A phenylalanine on a strand of the target, a DUF3427 domain-containing protein from Methanogenium, is the landmark of this site, with leucines and several charged side chains for company. The binder is a 118-residue nanobody. Nothing here has been measured at the bench: the structures and the outcomes are all computed predictions.

Target sequence: MNTSESLNLFSLYSRNDLKKLFQIEDATINNGIFKPKGHSSVWLFVTKNKTLDRTNYYDDLSDRKLTFEGQTAGRTDGMILDHEEDGNEIILFYREKRDEHPKYAFKYCGRFQYVSHSRDKPKRFDLHAMDLGVSDS

Starting nanobody: QVQLQESGGGLVQPGGSLRLSCIASGRISSTYLFGWFRQVPGKERTFVSGIERSTDSTYYVNSVKGRFTISRDRAKNTVYLQMNSLKPEDTAVYYCAAIGRNLVNMYWGQGTQVTVSS

Numbering runs sequentially along each chain, not by an antibody scheme. The phenylalanine is target F10, and the nanobody initially covers it with L33 from CDR1, framework residues F37 and F47, and I99 from CDR3. Further along CDR3, R101 pairs with target D63, while L103 lies against target L61, C109 and L132. Each candidate is built on the best design so far, the working design, and compared with it.

Y32Q, in CDR1, comes out behind in the prediction. The tyrosine rests on target R64 and hydrogen-bonds to it and to the backbone of target L132. Glutamine keeps the packing but makes neither bond, which probably accounts for the loss, and Y32 stays.

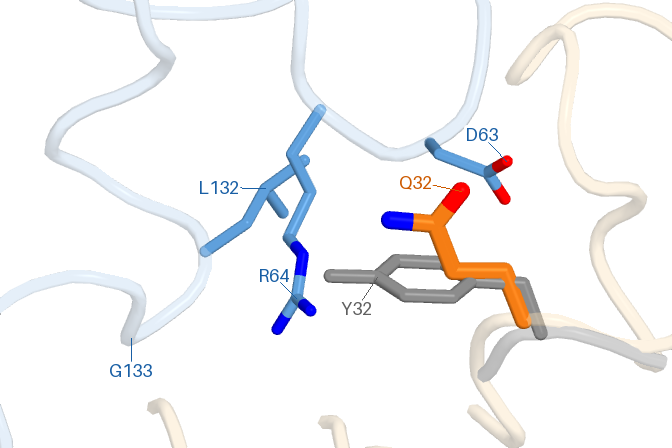
Y32Q beside target R64 and L132, with the old side chain gray, the new one orange and target residues blue. Only one of the repeated predictions is pictured each time, with dashes for its possible hydrogen bonds; the text goes by what most predictions agree on, which may be fewer bonds.

With L33D/R53Y, the modelled interaction gets much stronger. In CDR1, aspartate gives up the leucine's contact with target F10 but stays against target L132, and binder L103 now reaches F10. Position 53, in CDR2, has no lasting contact before or after, and binder N102 loses its hydrogen bond to target E96. These contacts hardly explain so large a gain, though a less positive surface may suit the neighbourhood of target R64. Both mutations enter the working design.

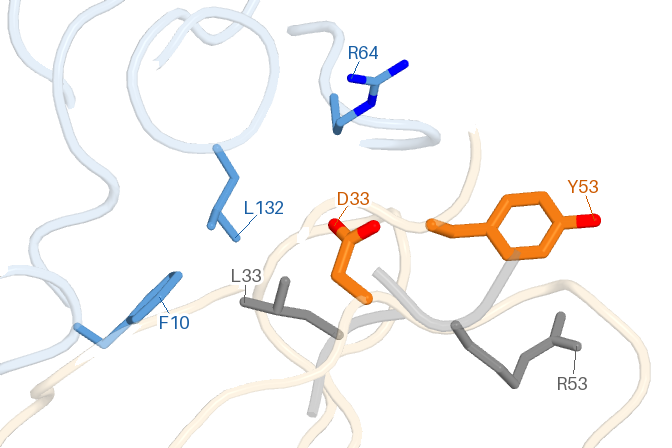
L33D/R53Y with target F10, R64 and L132.

Y59W/R101E falls far behind in the prediction. In the working design, CDR2's Y59 lies on target L9 and D131, while R101 forms a salt bridge with target D63 and backbone hydrogen bonds with D63 and R64. The candidate cannot be placed reliably. Glutamate facing aspartate is a plausible cause, but the bulky tryptophan may contribute.

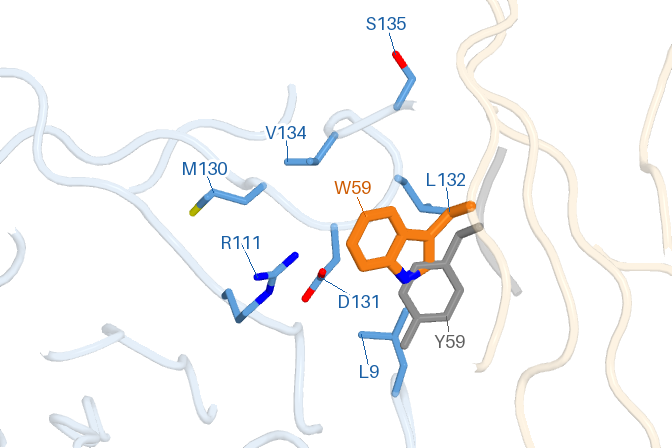
Y59W near target L9, D131 and L132.

R101V makes the modelled interaction much weaker. Valine preserves the backbone bonds to target D63 and R64 and still touches D63, but the salt bridge is gone. In this setting the charge pair appears to be worth more than any relief from having the binder's arginine close to target R64.

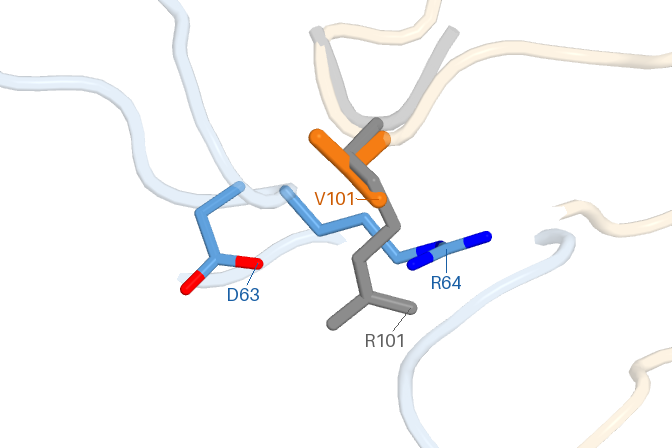
R101V next to target D63 and R64.

For R101P/M106L, both in CDR3, the prediction is much weaker binding. Proline retains backbone bonding to the target loop, but loses both the salt bridge and the packing at target D63. M106 had rested on target F10, whereas leucine only grazes target K107, and binder F47 also comes off F10. Either set of losses could matter.

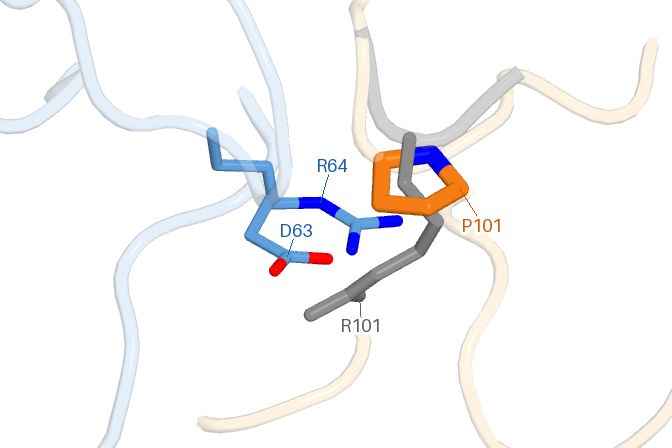
R101P alongside target D63 and R64.

I51V/R101F comes out far behind in the model. CDR2's I51 only brushes target L132, whereas phenylalanine at 101 removes the charge that pairs with target D63. That makes R101F the likelier culprit, although there is no dependable complex to inspect.

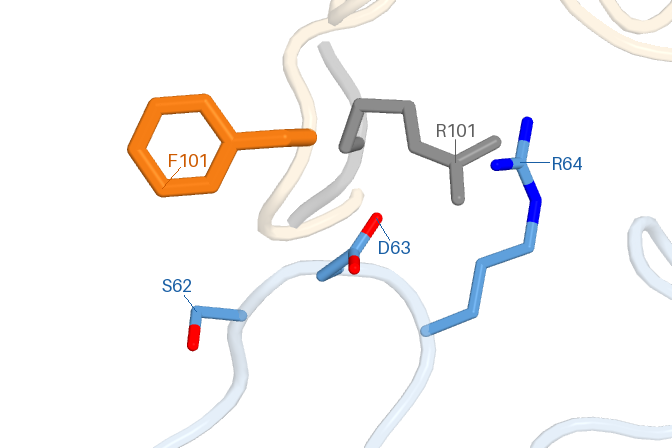
R101F with target S62, D63 and R64.

The modelled interaction weakens sharply with N102F/M106I. Binder N102 sits at the fringe of target L61, S62 and D63, and binder M106 helps cover target F10. A large ring at the first position or a branched side chain at the second might disturb CDR3, but the candidate's placement is too uncertain to tell.

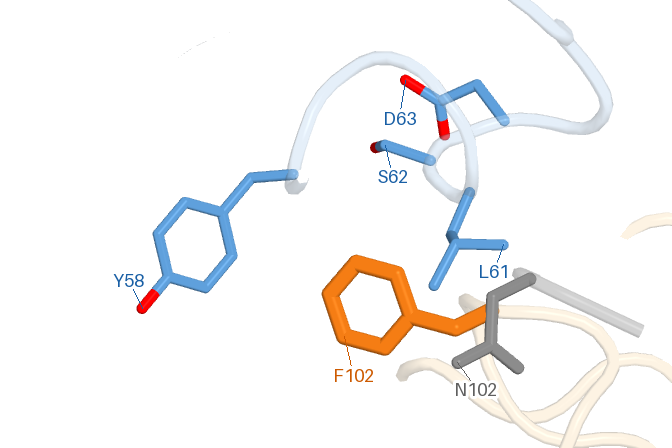
N102F near target Y58, L61, S62 and D63.

D33W/Y59M ends up far behind the working design in the prediction. It replaces a small acid against target L132 with the largest aromatic side chain, and removes the ring lying on target L9 and D131. No trustworthy arrangement emerges, and the two effects cannot be separated.

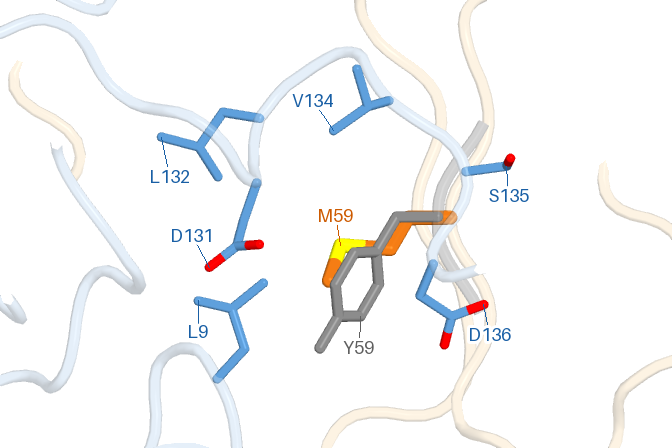
Y59M among target L9, D131 and L132.

Y59F/L103F gives a weaker modelled interaction. Binder F59 keeps target D131 and trades L9 for L132. In CDR3, F103 keeps the leucine's contacts with target F10 and R64, adds C109 and A129, and hydrogen-bonds through its backbone to target K107. Against that, backbone bonds from binder R101 to target D63 and from binder V104 to target K107 disappear. The extra packing may come at a cost to the rest of the loop, or Y59F may be the liability.

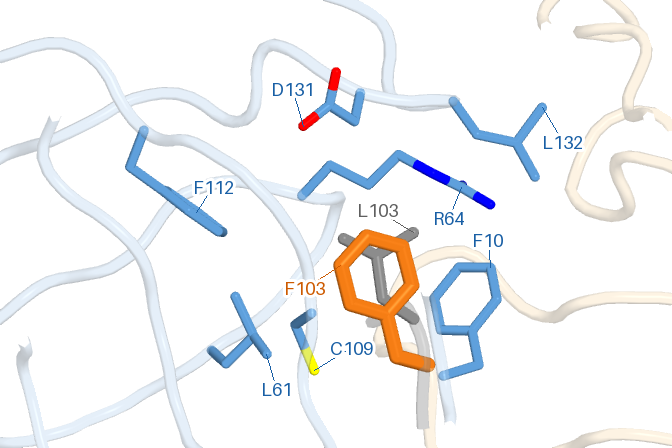
L103F amid target F10, L61, R64 and C109.

R101E/N102I puts the candidate far behind in the prediction. An acid replaces the partner of target D63, and a branched hydrophobe replaces the lightly engaged asparagine next door. Charge repulsion is again a reasonable guess, though the model finds no convincing way to dock the nanobody.

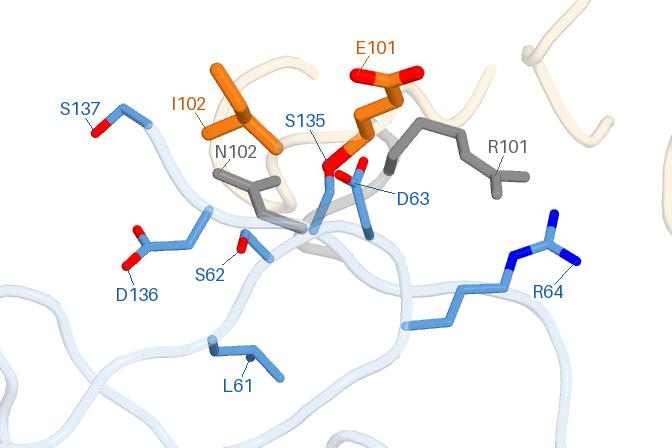
R101E/N102I beside target L61, S62, D63 and R64.

With D33Y, predicted binding drops steeply. The aspartate sits against target L132, and with tyrosine there the nanobody has no well-defined position. Since leucine and aspartate both permit a defined complex, while the tyrosine and tryptophan candidates do not, position 33 probably lacks room for a large ring.

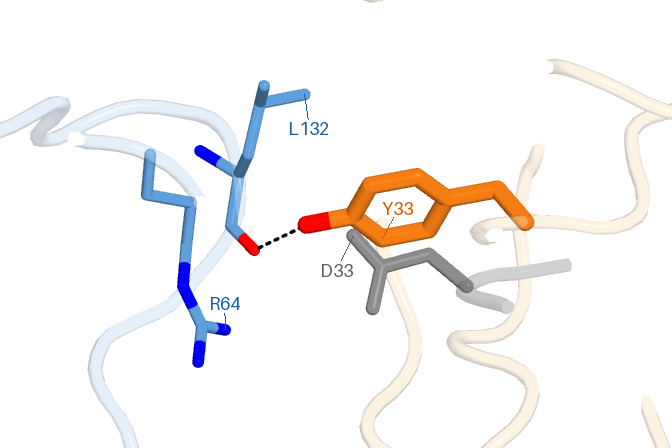
D33Y with target R64 and L132.

E52R/L103D leaves the modelled interaction far weaker. CDR2's E52 had lain along target L132 and G133, and binder L103 against target F10 and R64; the new contacts cannot be read with confidence. Burying a carboxylate among hydrophobic residues should be costly, and an arginine near target R64 could add repulsion.

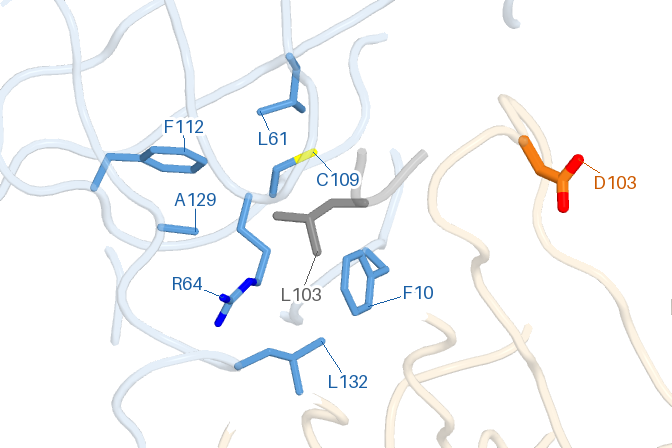
L103D, laid onto the earlier design's pose, among target F10, L61, R64 and C109.

R101A/L103F comes out ahead in the prediction. F103 fills a pocket lined by target F10, L61, R64, C109, A129 and L132, and its backbone bonds to target K107. A101 gives up the salt bridge and backbone bond to target D63, but still touches it and keeps the backbone bond to R64. Target R64 also gains a hydrogen bond from the backbone of binder T31 and packing from binder Y53. So the D63 salt bridge is dispensable here, despite the valine result. Perhaps a small residue at 101 lets the loop settle around the new ring, but neither mutation is tested alone. Both are carried forward.

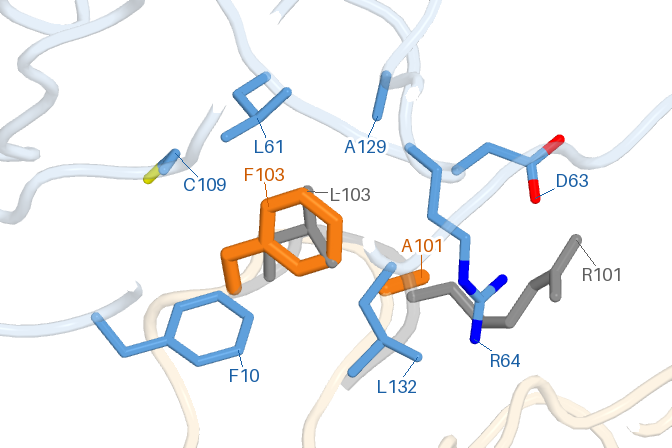
R101A/L103F with target F10, L61, D63, R64, C109, A129 and L132.

The model puts I51V/F103Q far behind. V51 loses a marginal contact with target L132. Q103 finds hydrogen bonds to the backbone of target C109, D131 and L132, but the nanobody shifts, and target R64 loses its bond to binder T31, its packing against Y53 and the salt bridge it has by now formed with D33. The new polar contacts seem a poor exchange for that arrangement.

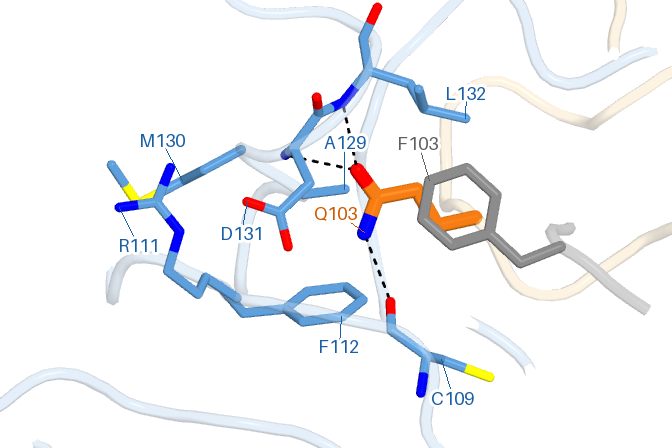
F103Q near target C109, A129, D131 and L132.

Y59I strengthens the modelled interaction. Isoleucine stays on target D131 and exchanges L9 for L132. Nearby, binder S54 gains a hydrogen bond to target S135, while binder E52 leaves target G133. Phenylalanine made the same exchange in a candidate that fell behind, so the benefit may lie in how a compact side chain seats CDR2 against this loop. I59 joins the working design.

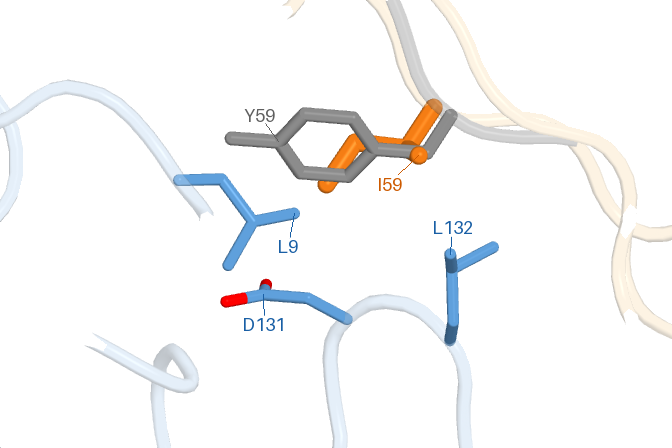
Y59I beside target L9, D131 and L132.

Y53T/F103W trails by a wide margin in the prediction. Threonine loses the tyrosine's packing on target R64. Tryptophan remains in the pocket and reaches target F112, but lets go of L61 and L132. Binder A101 also loses its packing on target D63 and its bond to R64, and binder S54 parts from target S135. An oversized ring, a less supported R64, or both could be responsible.

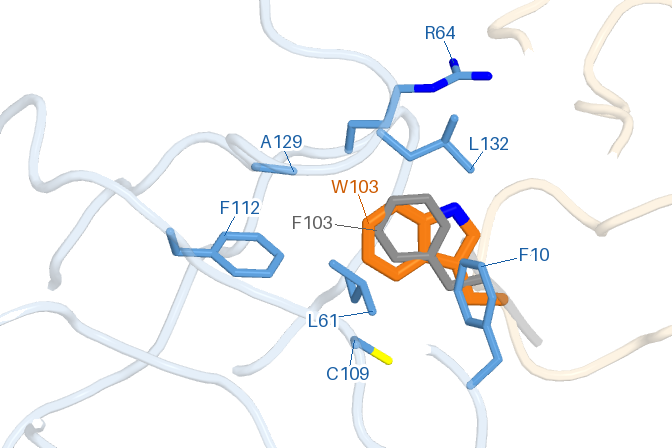
F103W among target F10, L61, R64, F112 and L132.

With Y32K, the modelled interaction gets much weaker. The tyrosine now barely reaches target R64, and lysine actually makes more contact with it. Yet binder T31 and Y53 lose their hold on that arginine, and new backbone bonds from binder G100 and A101 to the target loop do not appear to compensate. Taken with Y32Q, this suggests that the tyrosine helps shape CDR1; the added positive charge may also hurt.

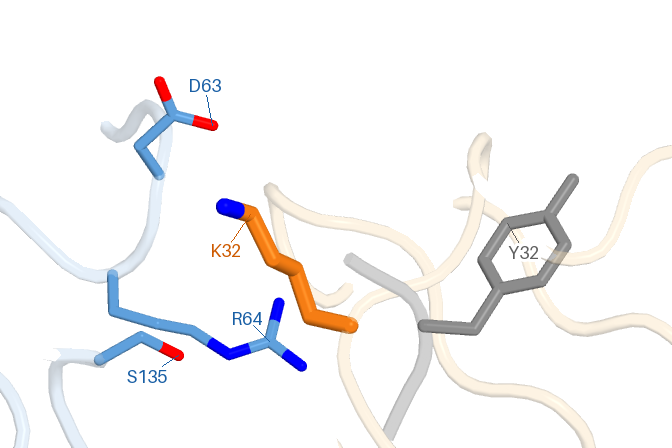
Y32K with target D63, R64 and S135.

The best design overall carries L33D/R53Y/Y59I/R101A/L103F. It comes out far ahead of the starting nanobody in the prediction, with a confidently modelled interface.

Final nanobody: QVQLQESGGGLVQPGGSLRLSCIASGRISSTYDFGWFRQVPGKERTFVSGIEYSTDSTIYVNSVKGRFTISRDRAKNTVYLQMNSLKPEDTAVYYCAAIGANFVNMYWGQGTQVTVSS

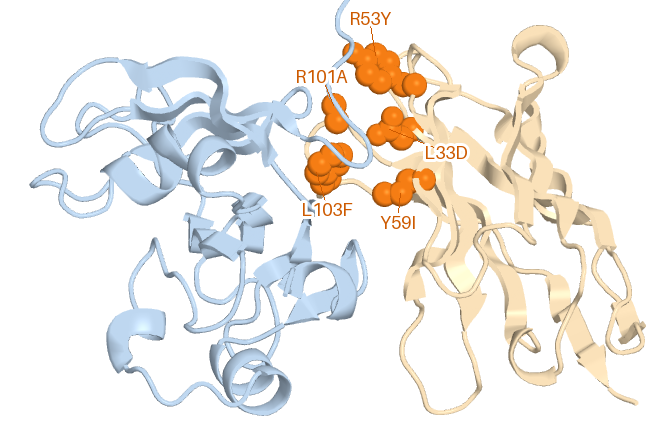
The whole final complex, target pale blue and binder pale orange, with side chains that differ from the start as orange spheres.

The predictions favor a binder that covers the target's hydrophobic patch and surrounds the arginine beside it. Binder F37, F47, I99 and M106 gather on target F10, V104 lies on target Y94 and E96, and phenylalanine at 103, paired with alanine at 101, fills the pocket. Target R64 is held by an aspartate at binder position 33, a tyrosine at 53 and the backbones of 31 and 101. Tyrosine is preferred at 32 despite its slight contact, and isoleucine at 59 suits target D131 and L132.

They disfavor large rings at 33, glutamine or lysine at 32, and valine in place of arginine at 101 while 103 is still leucine. Glutamate at 101 and a polar, acidic or oversized residue at 103 also look best avoided, although that evidence comes only from paired mutations.